# Interface edits in an antibody Fv against a DUF3283 family protein

The target is a DUF3283 family protein from Vibrio ostreicida.

Target sequence: MSINLSRLAANEKNKIELDKRASFLVWKLREAKTGPDEIEQQAAKINDDGERTLFLESVAKYKRVMGVA

Starting Fv, numbered sequentially along each chain: VH: QVQLVQSGAEVKKPGASVKVSCKASGYTFTDYNIHWVRQAPGQGLEWMGTIFIGDGESNYAQKFQGRVSMTRDTSTSTVYMELSSLRYEDTAVYYCARIDWTFRPDEDPHLTPNLDYWGQGTLVTVSS VL: QSVLTQPASVSGSPGQSITISCTGTSSDVEELKSVSWYQQHPGKAPKLMIYEVTKRASGVSSRFSGSKSGNTASLTISGLQAEDEADYYCFSDLDVYIFVFGGGTKLTVL

Predicted structure:
Amino acid sequence: MSINLSRLAANEKNKIELDKRASFLVWKLREAKTGPDEIEQQAAKINDDGERTLFLESVAKYKRVMGVA
Amino acid sequence: QVQLVQSGAEVKKPGASVKVSCKASGYTFTDYNIHWVRQAPGQGLEWMGTIFIGDGESNYAQKFQGRVSMTRDTSTSTVYMELSSLRYEDTAVYYCARIDWTFRPDEDPHLTPNLDYWGQGTLVTVSS
Amino acid sequence: QSVLTQPASVSGSPGQSITISCTGTSSDVEELKSVSWYQQHPGKAPKLMIYEVTKRASGVSSRFSGSKSGNTASLTISGLQAEDEADYYCFSDLDVYIFVFGGGTKLTVL
């Protein structure tokens, strides 16, 4: 089974966009511009289980980086 | 009133280890991470790594992997950097610096780091 | 680690303006989006001057300004004064875990 290079590029773009979204969300949390409920709300809009896991992993990463509990 | 106060100068022999401390005050210690940066005489600034205060994990520049250890003690608001197997080229001033993140709103919005407060520096001299 | 390239030295006369460049050797745009600038006088710790590419740190003179075009960031100092004579470093992250300083620029005020 051959790998679809177009699909791989799209998957990498989705990962980048999910990571950017997570960084902005955590920054908003740090600045008290939103609450923890937004994490769950955004995660619920992601249908793919793998992408949702990546998003939540990125949220945890940015919490560590920005010192958010 | 944010302060980072470092331990005093050290003289070490090649092959020894050195442990530099950096005591933070004037802010909530667990709200910010700390970088270590060194500067050899007459040379530029070199990032060594980051200690994440919240969970105590660290991330090191590849050059220092295996020789550096960064730790923290939240009860004393103090971070430590230990460099082992010292060489003559490790002679440098070692700085701790607090990192802050801001979000730059532009066409491609993103986080931007800055080192807003610095320790006074600790000279480590490696000589025989 | 010269992924951020700065000129080794620049000079200017009192009252003039000078610009110090910081150019990414990688074509990745994200490295340049997170530039900050530090001033260091001899024997002293670095001091944050500019963050978020263009914003002055608290207490920094309006004679200091930052900008970016393409993969080059610039620090501009107008109305040069003797106390501006120092080393200047740009700083960026390559990703959120990896950081780099430029090689540094020695500014001489003649």

All structures and binding effects described here are computed, and none is a laboratory measurement.

## The heavy-chain loops

VH G54R replaces a CDR-H2 glycine that has no stable target contact. The variant outperforms the starting design in silico and becomes the template, the best design so far, on which further edits are made. VH Arg54 hydrogen-bonds to the backbone of target Gly67 and lies against Gly67, Val68 and Ala69. Its long side chain probably helps by reaching this C-terminal loop.

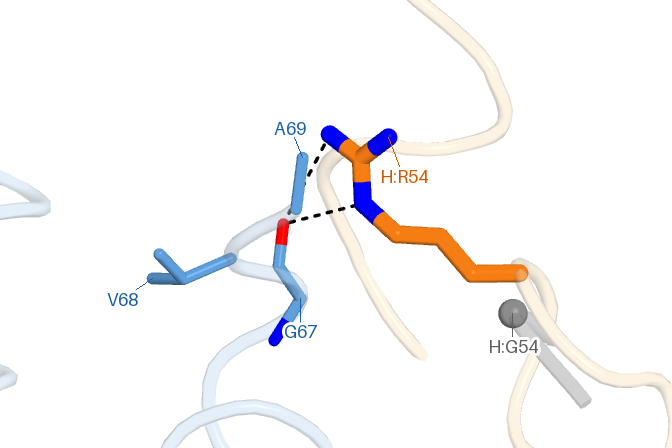
VH G54R beside target Gly67, Val68 and Ala69, with the old residue gray, the new one orange and the target blue. The close-ups each come from a single predicted structure, whose polar contacts are dashed; the discussion ignores those that don't recur across predictions.

VH R54N/D108G changes that loop-contacting arginine and a CDR-H3 aspartate salt-bridged to target Lys20. The pair underperforms the template by a wide margin. VH Asn54 only grazes target Gly67 and Val68, and VH Gly108 makes no lasting contact, so both losses may contribute.

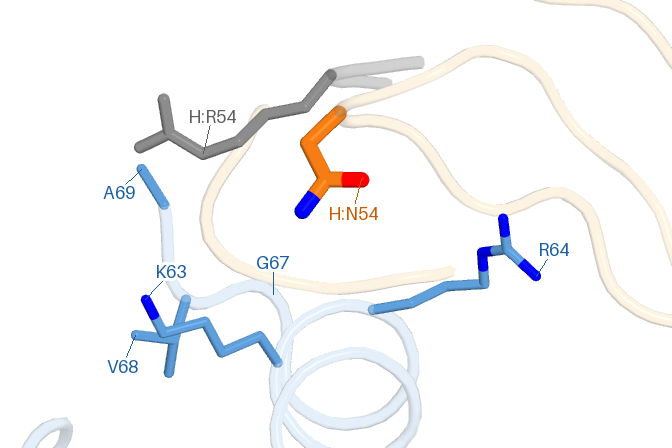
VH R54N with target Lys63, Arg64 and Gly67 to Ala69.

VH Y32G/L111T alters a CDR-H1 tyrosine without stable contacts and a CDR-H3 leucine seated against target Ser23, Trp27, Tyr62 and Met66. In silico, it underperforms badly. The Fv cannot be placed reliably. Threonine may be too small and polar for this largely hydrophobic patch, or glycine may loosen CDR-H1.

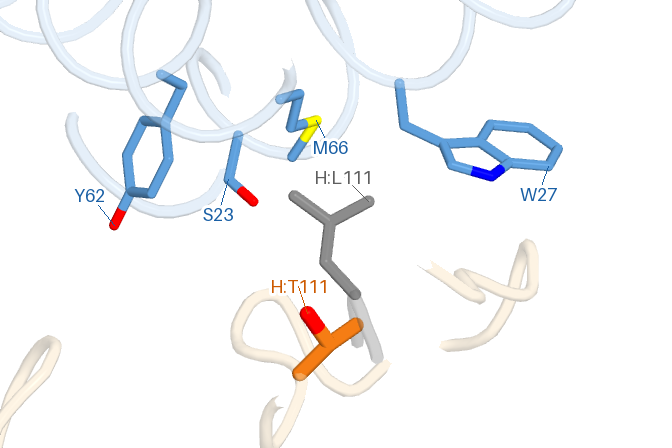
VH L111T with target Ser23, Trp27, Tyr62 and Met66.

In VH D55P/T102V, the original CDR-H2 aspartate forms a salt bridge with target Arg64, and the CDR-H3 threonine brushes target Trp27. This variant greatly underperforms the template, and its binding mode is uncertain. Proline removes the charge and constrains the backbone, although its effect cannot be separated from the valine's.

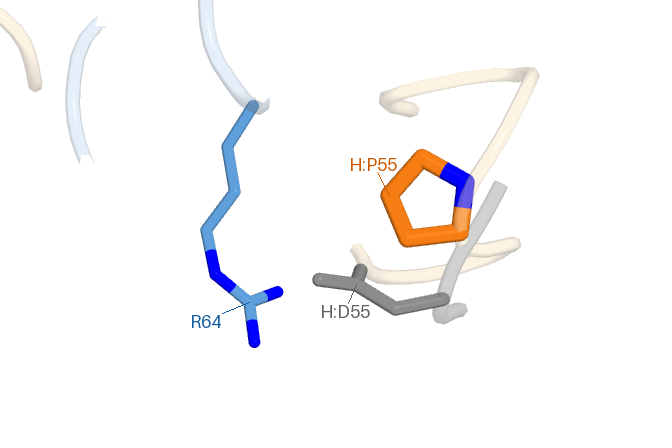
VH D55P with target Arg64.

VH F52Y adds a hydroxyl to the CDR-H2 ring that rests against target Arg64. Predicted performance is about level with the template, which is kept. Tyrosine makes the same contact, suggesting that the ring does the work.

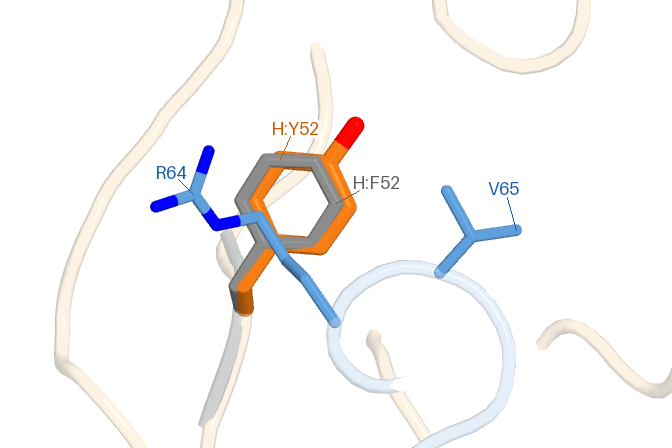
VH F52Y with target Arg64 and Val65.

## Both chains against the helical surface

VH Y32S/VL V96L changes the noncontacting CDR-H1 tyrosine and a CDR-L3 valine that touches target Lys61, Tyr62 and Val65. The combination underperforms in silico. VL Leu96 keeps the same partners and VH Ser32 gains none, so the contacts do not explain the decline.

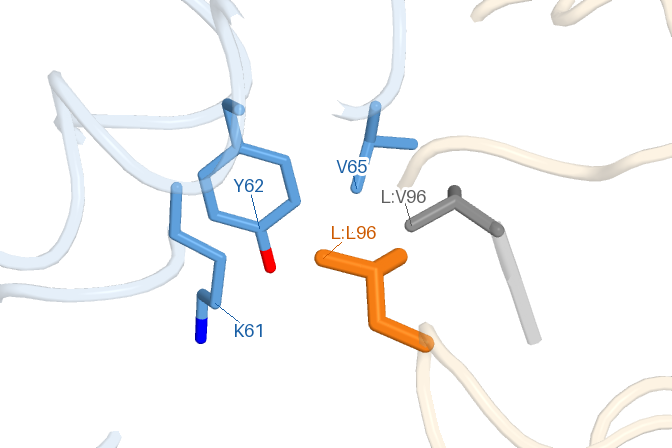
VL V96L with target Lys61, Tyr62 and Val65.

VH D55M/L111F replaces the aspartate paired with target Arg64 and the leucine on the patch around target Trp27 and Tyr62. It heavily underperforms the template, and no dependable complex emerges. Lost charge pairing, crowding by the phenyl ring or both could be responsible.

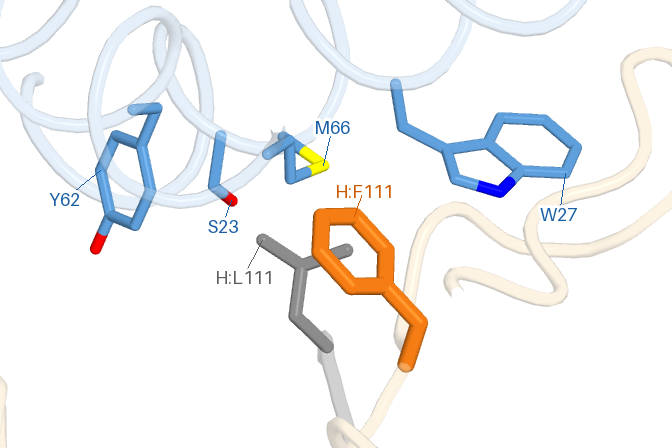
VH L111F, overlaid on the template's pose, with target Ser23, Trp27, Tyr62 and Met66.

VH F52W enlarges the ring lying against target Arg64. The variant underperforms sharply in silico, and the Fv's placement becomes uncertain. Since phenylalanine and tyrosine both serve, the fused rings of tryptophan probably exceed the available space.

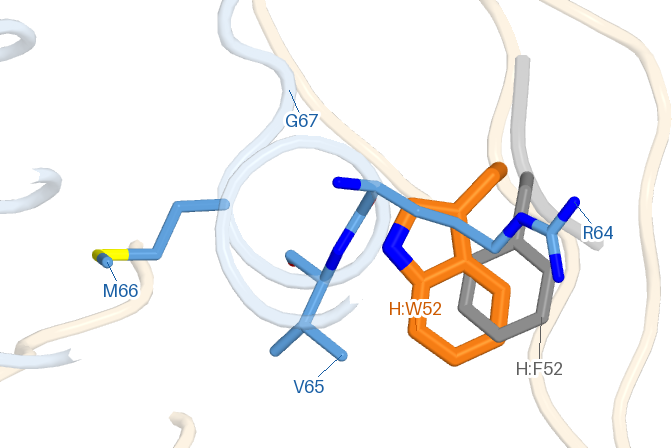
VH F52W, overlaid on the template's pose, with target Arg64 to Gly67.

VH D55T/F103Y edits the salt-bridge partner of target Arg64 and a CDR-H3 ring that meets target Phe24 and Trp27. The template far outperforms this variant, whose contacts cannot be assigned reliably. Threonine lacks the negative charge, and a hydroxyl may suit the aromatic patch poorly, but neither effect is isolated.

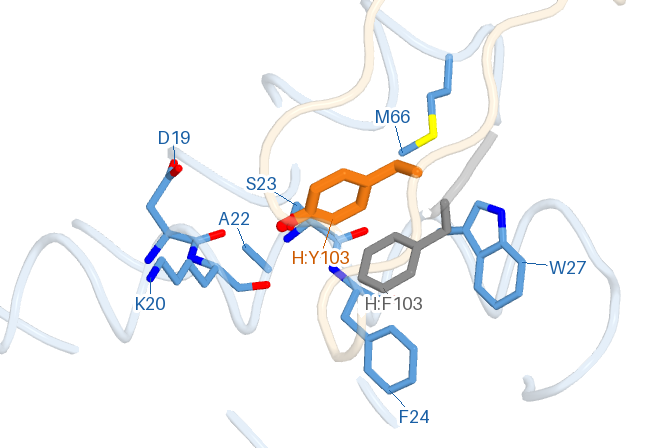
VH F103Y, overlaid on the template's pose, with target residues including Ser23, Phe24 and Trp27.

## CDR-L3 and CDR-H1

VH Y32E/VL Y97K puts charges in place of two tyrosines, the first without stable contacts and the second against target Lys61 and Val65. The result underperforms severely in silico and has no well-defined orientation on the target. Repulsion between VL Lys97 and target Lys61 is plausible, as is a disturbance of CDR-H1.

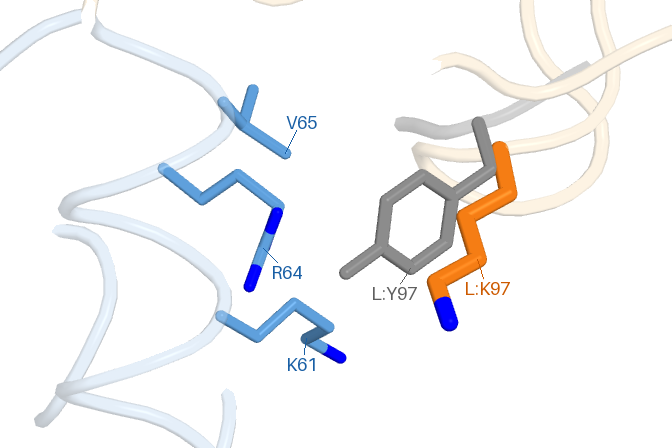
VL Y97K with target Lys61, Arg64 and Val65.

VL Y97Q exchanges that same ring on target Lys61 and Val65 for a neutral amide. The variant roughly matches the template and is not carried forward. Glutamine retains only the Lys61 contact, so an aromatic side chain appears dispensable here.

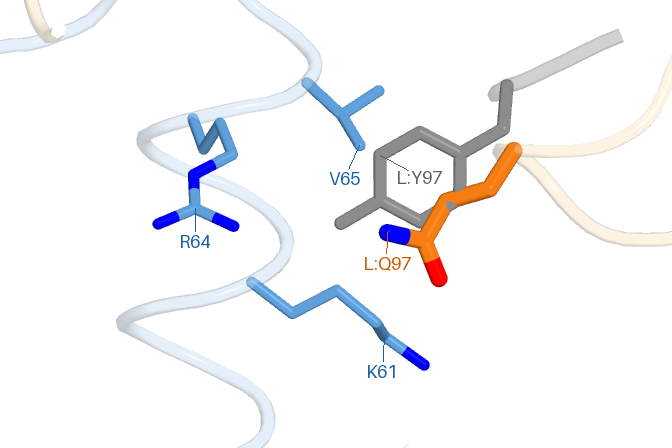
VL Y97Q with target Lys61, Arg64 and Val65.

VL V96L, now alone, lengthens the side chain facing target Lys61, Tyr62 and Val65. It underperforms by a large margin in silico. The new leucine merely skims target Lys61, and VH Leu111 loses its packing against target Trp27. Extra bulk may unseat the interface, although leucine keeps its contacts and costs less alongside VH Y32S, for reasons that are unclear.

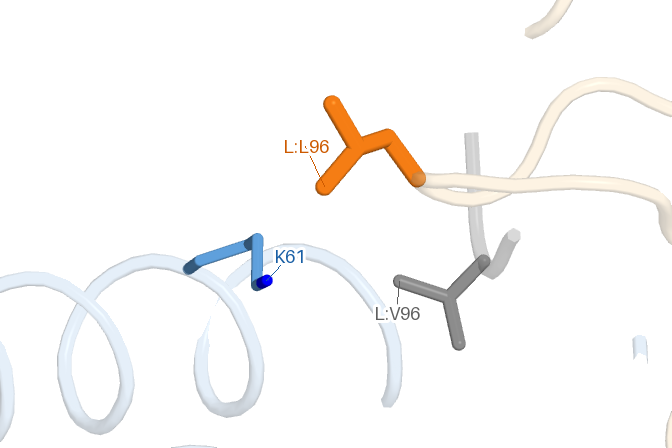
VL V96L with target Lys61, the template overlaid on the variant's pose.

## CDR-H2 and its surroundings

VH T30S/R54N changes a CDR-H1 threonine that lightly touches target Gly67 and the arginine spanning target Gly67 to Ala69. This pair strongly underperforms the template. VH Ser30 keeps the light contact, while VH Asn54 keeps the backbone hydrogen bond but loses the packing. Both asparagine variants thus point to the value of arginine's reach, though each carries a second edit.

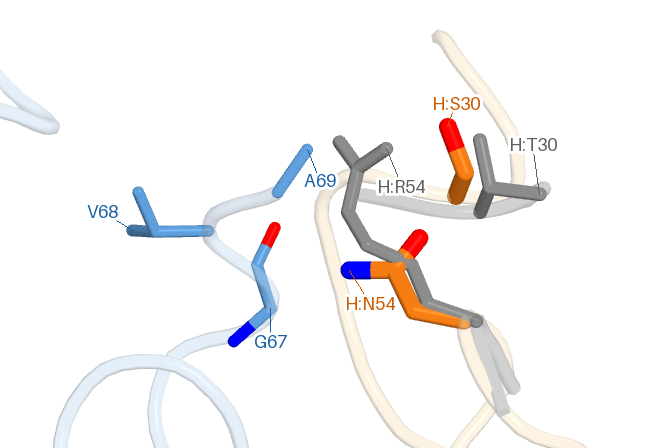
VH T30S/R54N with target Gly67, Val68 and Ala69.

VH D55E extends the acidic partner of target Arg64 by one methylene. In silico, the template outperforms it by far. The salt bridge disappears and the Fv shifts, parting VH Leu111 from target Trp27 and VL Val96 from target Val65. Because the charge is unchanged, side-chain length seems critical.

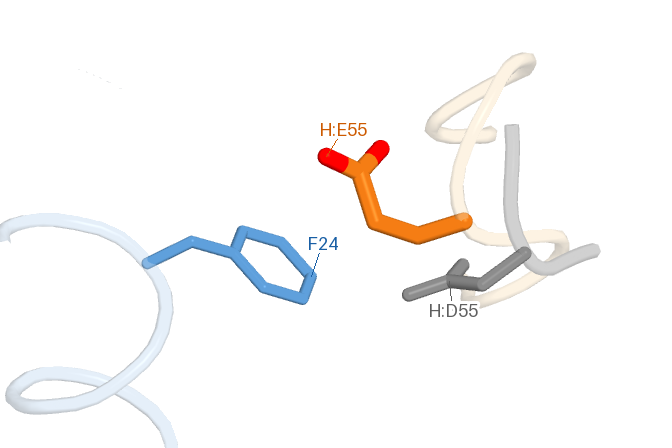
VH D55E with target Phe24, the template overlaid on the variant's pose.

## Acidic residues of CDR-H3 and the light chain

VH E107D/VL D93N shortens a CDR-H3 acid and neutralizes one in CDR-L3, neither in regular contact with the target. The variant outperforms the template in silico and replaces it. The new residues also lack stable contacts, leaving the gain unexplained. Either edit might act indirectly through loop shape or charge.

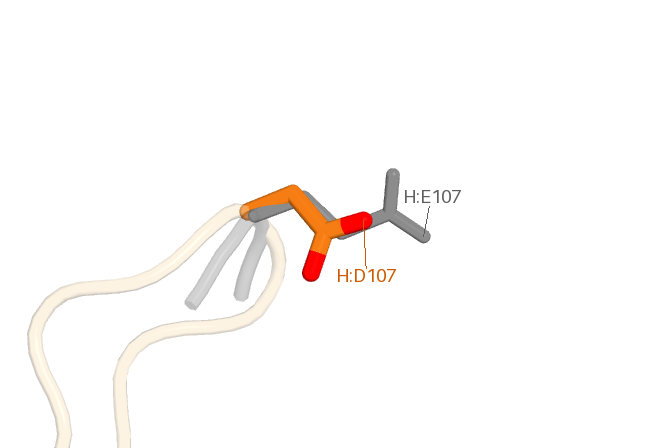
VH E107D, with no target residue near enough to draw.

VH D100H/VL D28L replaces a CDR-H3 aspartate salt-bridged to target Arg30 and a CDR-L1 aspartate with no consistent contact. It performs on a par with the new template and is not adopted. Neither new residue engages the target steadily, and the VH Trp101 backbone loses its hydrogen bond to target Arg30. That arginine instead hydrogen-bonds to the VH Asp31 backbone and to VH Tyr32, against which it also packs, which may offset the losses.

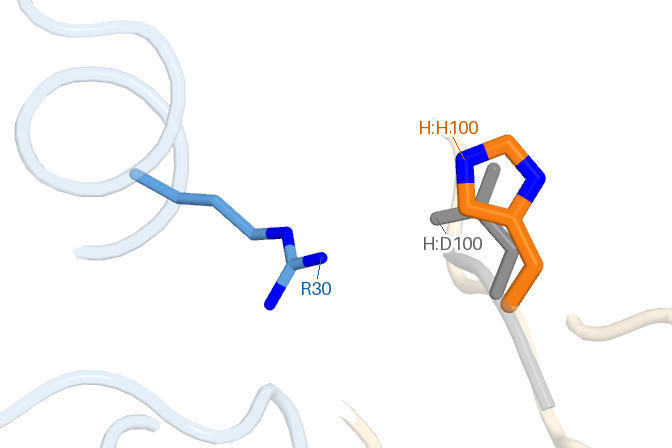
VH D100H with target Arg30.

## The whole interface

The best design overall carries VH G54R/E107D and VL D93N. It far outperforms the starting Fv in silico, and its interface is predicted with confidence.

Final Fv: VH: QVQLVQSGAEVKKPGASVKVSCKASGYTFTDYNIHWVRQAPGQGLEWMGTIFIRDGESNYAQKFQGRVSMTRDTSTSTVYMELSSLRYEDTAVYYCARIDWTFRPDDDPHLTPNLDYWGQGTLVTVSS VL: QSVLTQPASVSGSPGQSITISCTGTSSDVEELKSVSWYQQHPGKAPKLMIYEVTKRASGVSSRFSGSKSGNTASLTISGLQAEDEADYYCFSNLDVYIFVFGGGTKLTVL

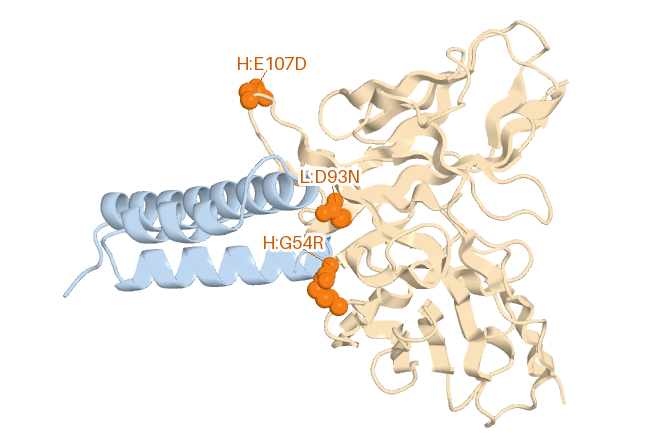
The final complex, with the target pale blue, the Fv pale orange and side chains that differ from the start as orange spheres.

The predictions favor a binder that covers the target's helical surface with closely fitting hydrophobic groups. VH Phe103 and Leu111 meet the patch around target Trp27, while VH Trp101 and the compact VL Val96 meet target Val65. VH Asn33 and Trp101 also hydrogen-bond to the target backbone, though neither is tested by an edit.

Around this core, the favored residues are a long arginine at VH 54 for the target's C-terminal loop, a single aromatic ring at VH 52 and aspartate at VH 55 for target Arg64, and possibly aspartate at VH 108 for target Lys20. VL 97 accepts glutamine, and the VH Asp100 salt bridge appears replaceable when target Arg30 finds other partners.

The predictions argue most clearly against added bulk or length: tryptophan at VH 52, glutamate at VH 55 and leucine at VL 96. Replacing VH Tyr32, Phe103 or Leu111, or placing lysine at VL 97, also looks unfavorable, but that evidence comes only from paired edits.